Interviewer: The target is the tail assembly chaperone E/41/14-like protein: MLTLKITGDNGFDDEVTAKPRHVLLFERVSGIPFSQLEDGISMANLYQLGHLVMKMTHPDVTPMKLSEFEETFDVLPVGGEQEPDPGHAGA

The starting antibody Fv, numbered sequentially along each chain, is: VH: EVQLVQSGAEVKKPGESLKISCKGSGYDFTKNPIGWVRQMPGKGLEWMGDIRLRLSYIYYSEKFKVQVTISADKSISTAYLQWSSLKASDTAMYYCARLEYHGSWYLAYWGQGTLVTVSS VL: DIVMTQTPLSLSVTPGQPASISCRSSQSLLDDYGTDNLHWYLQKPGQSPQLLIYEVSNRAEGVPDRFSGSGSGTDFTLKISRVEAEDVGVYYCMQSEDKPLTFGQGTKVEIK

Designer: None of these binders has been made or assayed, so every structure and binding effect is a prediction.

Interviewer: If the heavy W105N variant were built, would it bind better than the starting design?

Designer: Probably not; it is predicted to fall far short. The tryptophan in CDR-H3 rests against target loop residues P59 and D60, while the asparagine variant has no reliable placement. The broad ring may supply a surface that a small amide cannot. The start remains the incumbent.

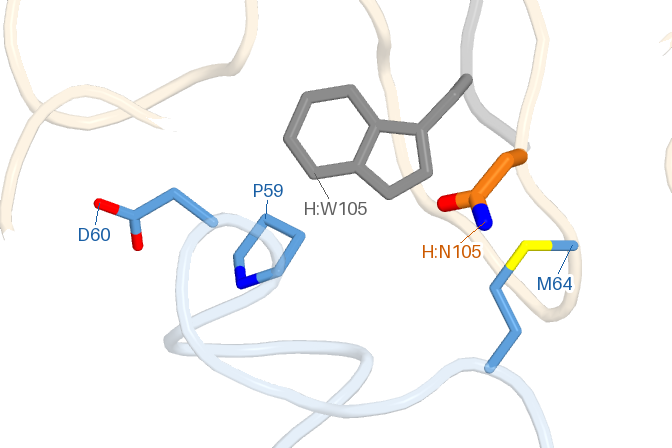
Heavy W105N near target P59, D60 and M64, with the old side chain gray, the new one orange and target residues blue. These views use one predicted model apiece and draw its polar contacts as dashes; a bond that most other predictions lack is treated as absent in the text.

Interviewer: Is heavy Y101V, also in CDR-H3, likely to harm binding?

Designer: Yes, it is predicted to, so we drop it. Tyrosine lies against target K55 and P59, whereas valine meets K55 and M56 in a shifted pose. Heavy K31 and P33 gain contacts, but heavy R52 and R54 lose their bonds to target D60, and heavy L55 leaves target F12. A ring here may help seat the antibody.

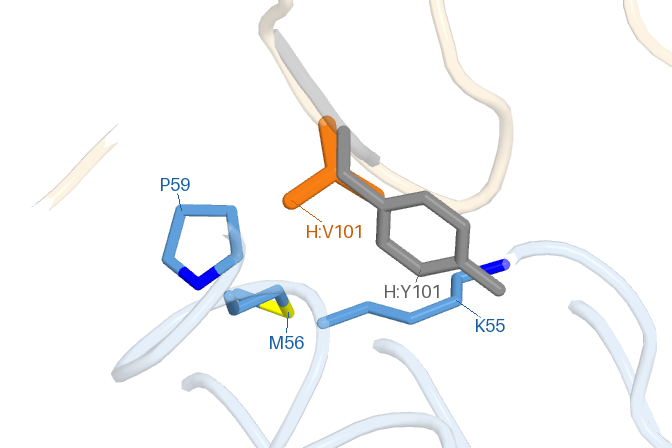
Heavy Y101V with target K55, M56 and P59, the old binder laid onto the new pose.

Interviewer: Heavy G103K with light D32E: keep or toss?

Designer: Keep; predicted binding improves, making this the incumbent. Heavy position 103 has no lasting target contact either way. In CDR-L1, the aspartate grazes target V29, and the longer glutamate also brushes H51 and L66. Heavy R54 gains contact with target V61, while heavy R52 stops leaning on target D60. These small changes don't reveal which replacement helps.

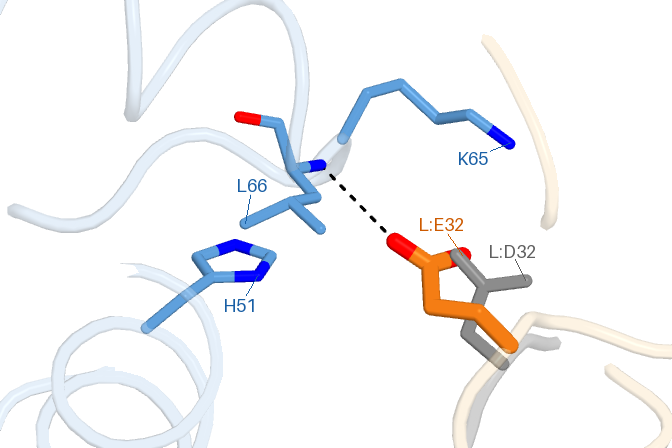
Light D32E with target H51, K65 and L66.

Interviewer: Is light D31N with light S96R a neutral change for binding?

Designer: No, it is predicted to be very detrimental. The CDR-L1 aspartate skims target K55 and the CDR-L3 serine skims target M64, but the variant cannot be placed with confidence. Removing a negative charge near lysine could hurt, as could crowding methionine with arginine. The incumbent stays.

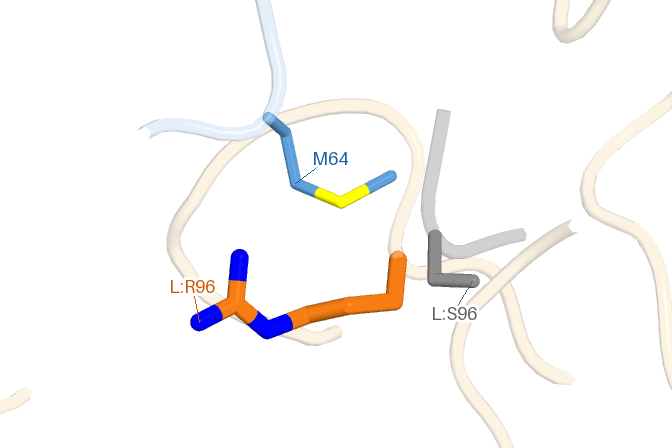
Light S96R with target M64.

Interviewer: Would a variant with heavy K31R and P33Y beat the incumbent?

Designer: Probably not; its computed binding is far worse. Neither original CDR-H1 residue holds a steady target contact. The arginine only brushes target T57, H58 and D60, and the tyrosine finds no regular partner. Light K99 loses its salt bridge to target E68, though that hardly explains so large a drop.

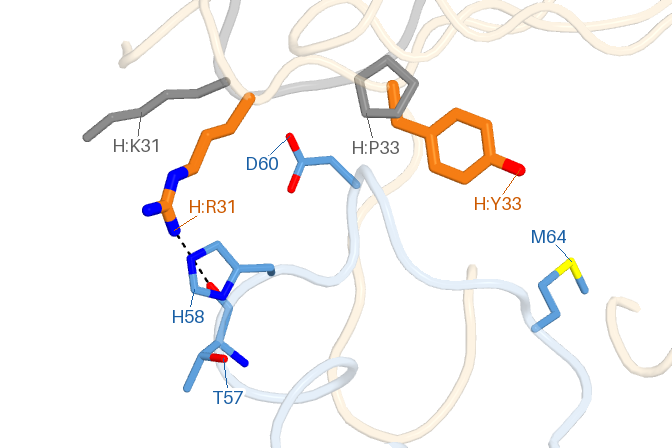
Heavy K31R and P33Y with target T57, H58, D60 and M64.

Interviewer: Is heavy L55N with light Y33F likely to be harmful?

Designer: Yes, severely so in the prediction, and no dependable pose emerges. The CDR-H2 leucine sits against target N10, F12 and V61. The CDR-L1 tyrosine contacts target H51, L52 and K55 and hydrogen-bonds to H51. One replacement makes a greasy side chain polar and the other removes a hydroxyl, so either could contribute.

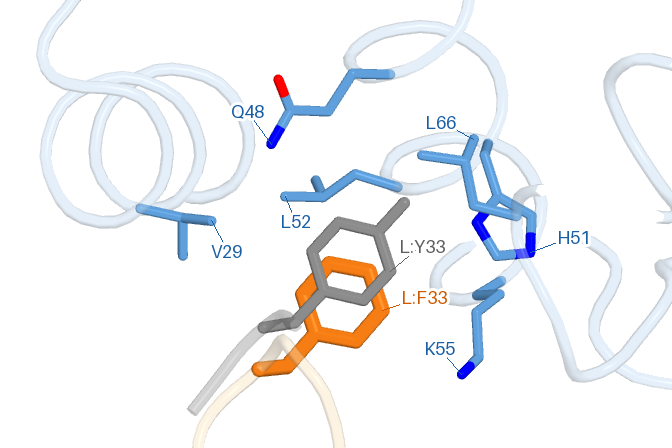
Light Y33F with target V29, Q48, H51, L52, K55 and L66.

Interviewer: Heavy W105N, now on the current incumbent: keep or toss?

Designer: Toss; modelled binding worsens. This time the asparagine can be placed, but it merely grazes target M64, giving up the tryptophan's contacts with P59 and D60. Two losses from the same lone replacement suggest that covering this loop matters.

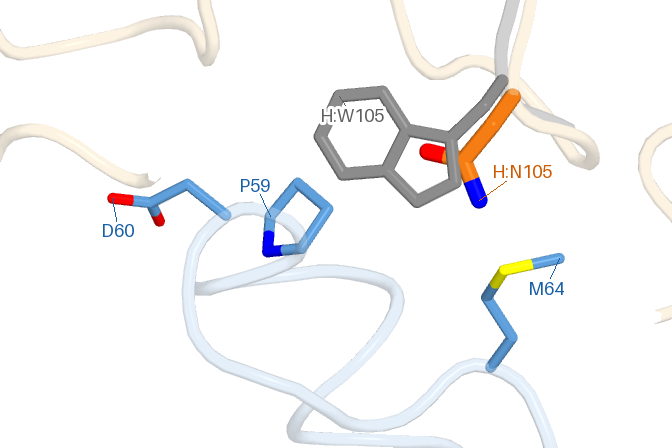
Heavy W105N with target P59, D60 and M64.

Interviewer: Is heavy Y101F with light N37T neutral as far as binding goes?

Designer: No, it is predicted to be beneficial, and both join the incumbent. Phenylalanine keeps the contacts with target K55 and P59, so these apparently need no hydroxyl. Light position 37 stays out of steady contact, but in the same loop light D31 gains a salt bridge to target K55, and light E32 settles against target L66. The trial can't apportion the credit.

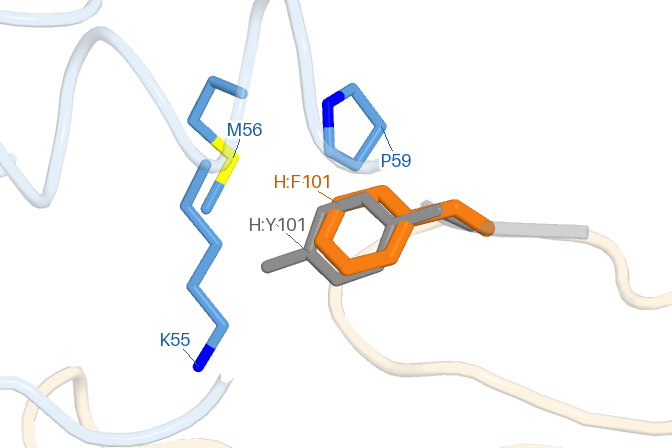
Heavy Y101F with target K55, M56 and P59.

Interviewer: If built, would heavy L55S with heavy Y59T outdo the incumbent?

Designer: Probably not; it is expected to fall short. Serine only skims target D60 and V61, where leucine covers N10, F12 and V61. Threonine, also in CDR-H2, loses the tyrosine's faint touch on target E68. Heavy F101 gains target M56, but heavy R54 loses a hydrogen bond to target H58. Reduced hydrophobic contact is a plausible cause.

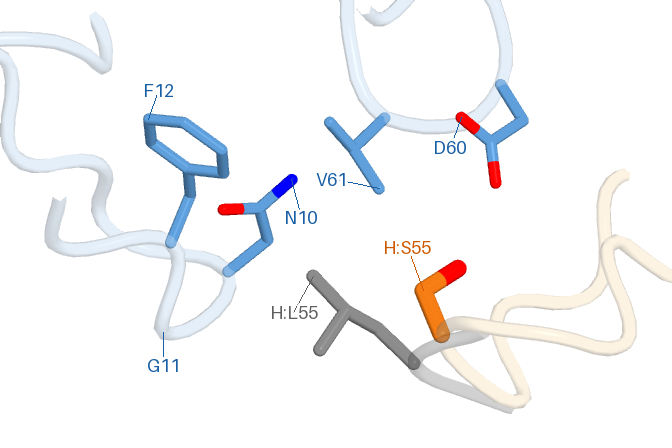
Heavy L55S with target N10, G11, F12, D60 and V61.

Interviewer: Are light D98Y and K99R, together in CDR-L3, likely to harm binding?

Designer: Yes, the prediction is weaker binding. The aspartate rests against target K65, while tyrosine makes only glancing contact with M64 and K65. Arginine preserves the salt bridge to target E68 and adds contact with M64. Losing an acid beside a lysine may outweigh that addition, though neither replacement is isolated.

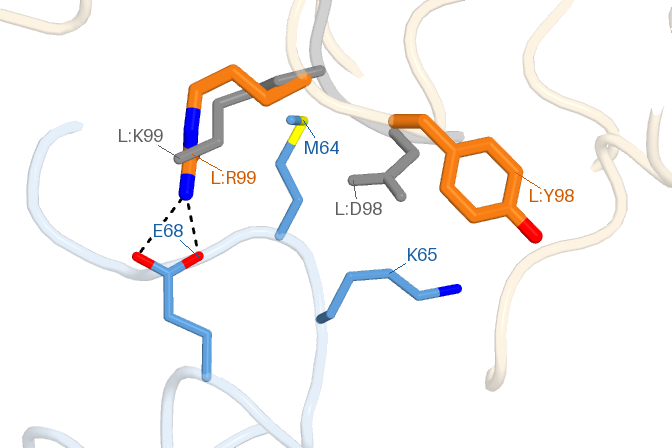
Light K99R and D98Y with target M64, K65 and E68.

Interviewer: Heavy R54Y with light S96F: keep or toss?

Designer: Toss; computed binding declines. The CDR-H2 arginine hydrogen-bonds to target H58 and pairs with D60, whereas tyrosine just brushes D60 and V61. The new phenylalanine and light K99 both settle against target M64, but that apparently doesn't repay the lost polar bonds.

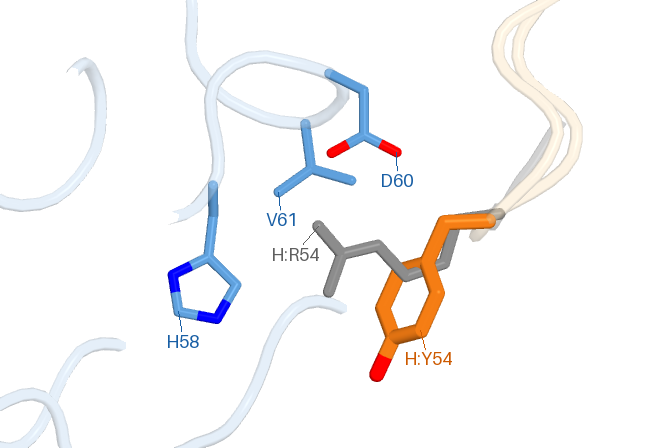
Heavy R54Y with target H58, D60 and V61.

Interviewer: Is light Y33D a neutral change?

Designer: Yes, it is predicted to be about neutral, and the incumbent keeps its tyrosine. That residue contacts target V29, H51, L52 and K55, with hydrogen bonds to H51 and the Q48 backbone. Aspartate trades all this for a salt bridge to target K55, while light D31 loses its own and heavy F101 gains target M56. The new interactions may compensate, though the contacts alone would suggest a loss.

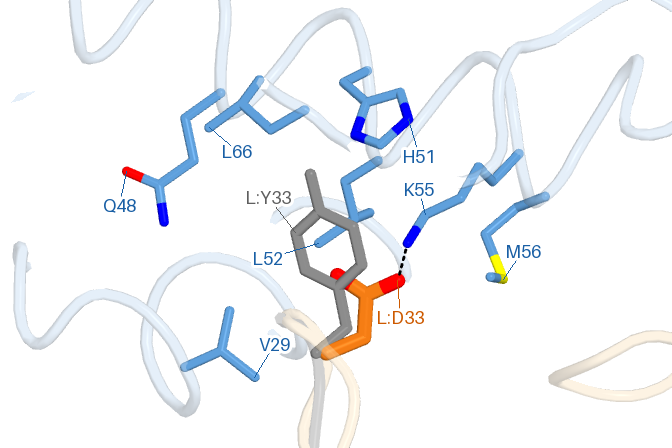
Light Y33D with target V29, Q48, H51, L52, K55, M56 and L66.

Interviewer: Would heavy W105Y with light Y33W bind better than the incumbent?

Designer: Probably not; the prediction puts it behind. Heavy Y105 still lies against target P59 and hydrogen-bonds to the P59 and D60 backbone, but no longer covers D60. Light W33 contacts target F26, V29, Q48 and L52, giving up H51, K55 and the tyrosine's hydrogen bonds. Heavy F101 gains target M56. Aromatic rings seem not to be interchangeable at one or both sites.

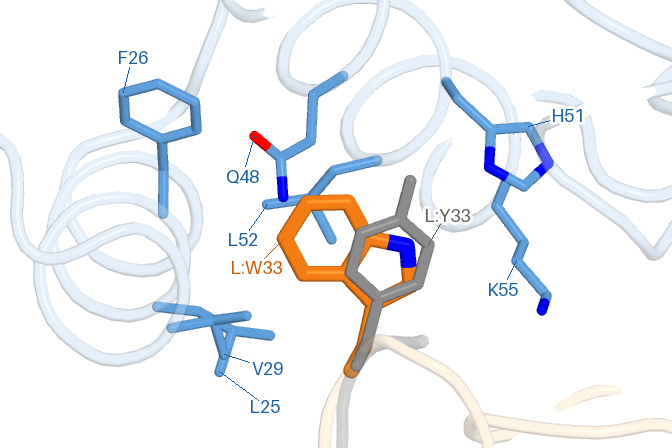
Light Y33W with target L25, F26, V29, Q48, H51, L52 and K55.

Interviewer: Is light G34L likely to be harmful?

Designer: No, it is predicted to help, and it enters the incumbent. The CDR-L1 glycine has no stable target contact, while leucine reaches V29 on a target helix. Heavy F101 also picks up target M56, but that happens in losing variants too. The hydrophobic pairing of leucine and valine is therefore the likelier explanation.

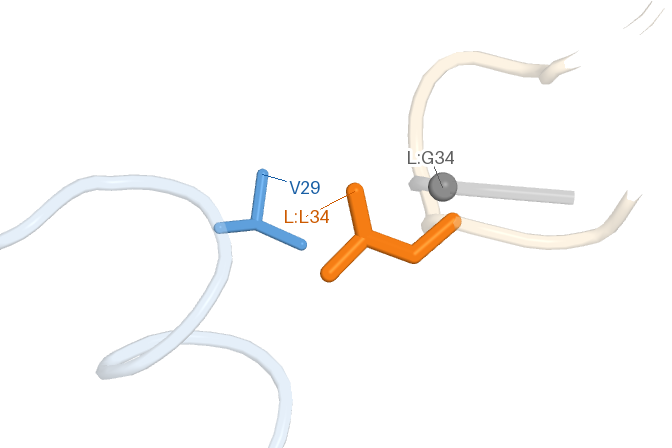
Light G34L with target V29.

Interviewer: Heavy L55I with light L101F: keep or toss?

Designer: Either; predicted binding is about the same, so the incumbent stands. Isoleucine holds target N10 and V61 but loses F12, while the CDR-L3 phenylalanine firms up a faint contact with target M64. Heavy P33 meets target D60, and heavy R52 hydrogen-bonds to the target backbone at P59 and T62, but light K99 loses its bridge to target E68. The gains and losses may cancel.

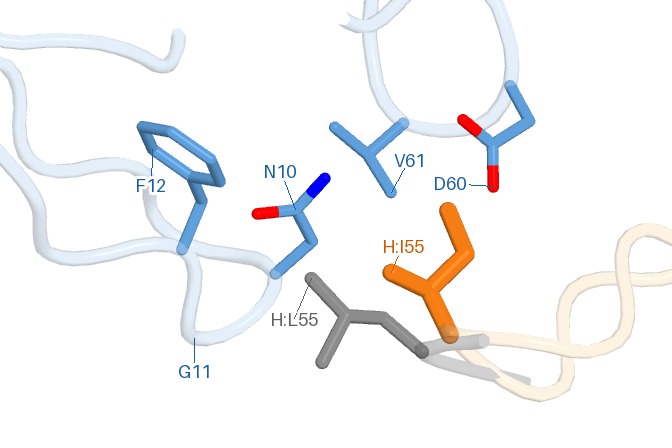
Heavy L55I with target N10, G11, F12, D60 and V61.

Interviewer: Is heavy F101Y with light D31E neutral for binding?

Designer: No, it is computed to be detrimental. Tyrosine retains target K55 and P59 but loses M56. Glutamate keeps the aspartate's salt bridge to target K55, and heavy Y57 gains target N10. The hydroxyl may suit the methionine's surroundings poorly, which fits the earlier phenylalanine trial, but the longer acid could also be responsible.

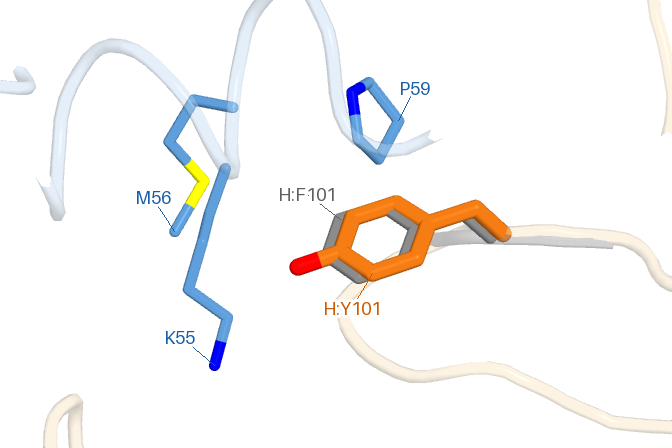
Heavy F101Y with target K55, M56 and P59.

Interviewer: Assuming heavy R52Y with light K99I were built, would it beat the incumbent?

Designer: Probably not; it is expected to bind less well. In CDR-H2, tyrosine leans on target D60, where arginine only skims P59, D60 and T62. Isoleucine meets target M64 but cannot form the lysine's salt bridge to E68. That lost charge pair may be the greater cost.

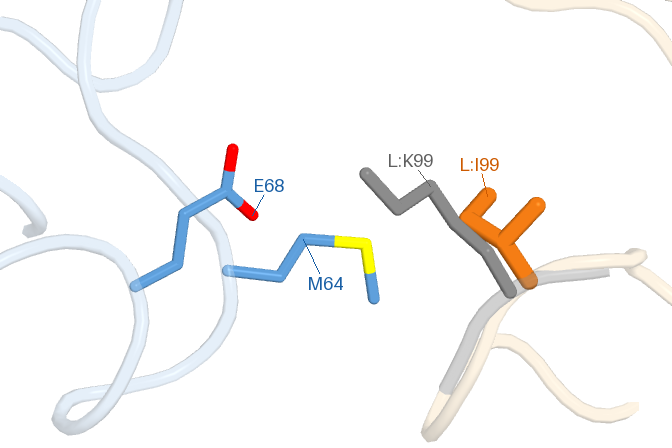
Light K99I with target M64 and E68.

Interviewer: Is heavy Y59R likely to harm binding?

Designer: Yes, modelled binding weakens, so we leave it out. Tyrosine lightly touches target P63 and E68, and arginine grazes M64 instead. Light K99 again loses its salt bridge to target E68, perhaps because another positive charge nearby disturbs it.

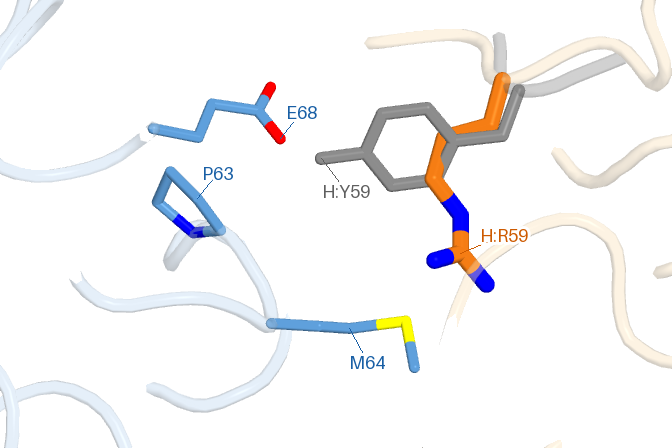
Heavy Y59R with target P63, M64 and E68.

Interviewer: Which design comes out best overall?

Designer: The one carrying heavy G103K and Y101F with light D32E, G34L and N37T. It is predicted to bind far better than the start, and its interface is modelled with confidence.

Its sequence is: VH: EVQLVQSGAEVKKPGESLKISCKGSGYDFTKNPIGWVRQMPGKGLEWMGDIRLRLSYIYYSEKFKVQVTISADKSISTAYLQWSSLKASDTAMYYCARLEFHKSWYLAYWGQGTLVTVSS VL: DIVMTQTPLSLSVTPGQPASISCRSSQSLLDEYLTDTLHWYLQKPGQSPQLLIYEVSNRAEGVPDRFSGSGSGTDFTLKISRVEAEDVGVYYCMQSEDKPLTFGQGTKVEIK

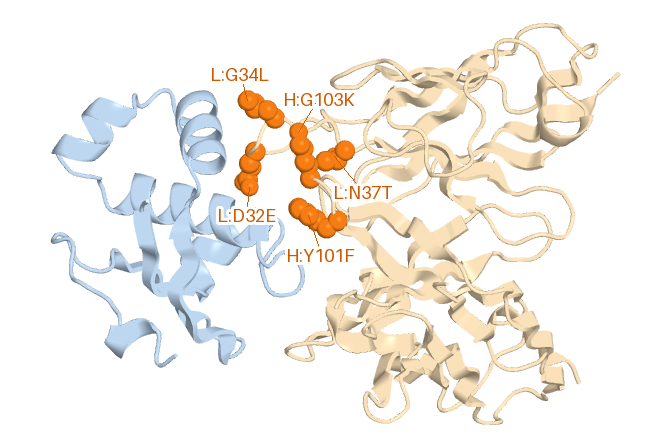
The whole final complex, with the target pale blue, the binder pale orange and side chains that differ from the start as orange spheres.

Interviewer: What does this target want from a binder?

Designer: The predictions favor rings around target P59, namely phenylalanine at heavy 101 and tryptophan at heavy 105. They also favor aliphatic side chains at heavy 55, against target N10, F12 and V61, and at light 34, against target V29. That light-chain leucine is the only gain traced to a single replacement.

Around these, they favor complementary charges: heavy R54 with target D60, light D31 with target K55, light E97 and D98 near target K65, and light K99 with target E68. Light E32 adds a hydrogen bond to the target L66 backbone, and light 33 accepts tyrosine or aspartate.

They argue against the smaller side chains tried at heavy 101 and 105, and against arginine at heavy 59. Less certainly, since the evidence comes from paired replacements, they disfavor making heavy 55 polar or giving up a salt bridge for more contact with target M64.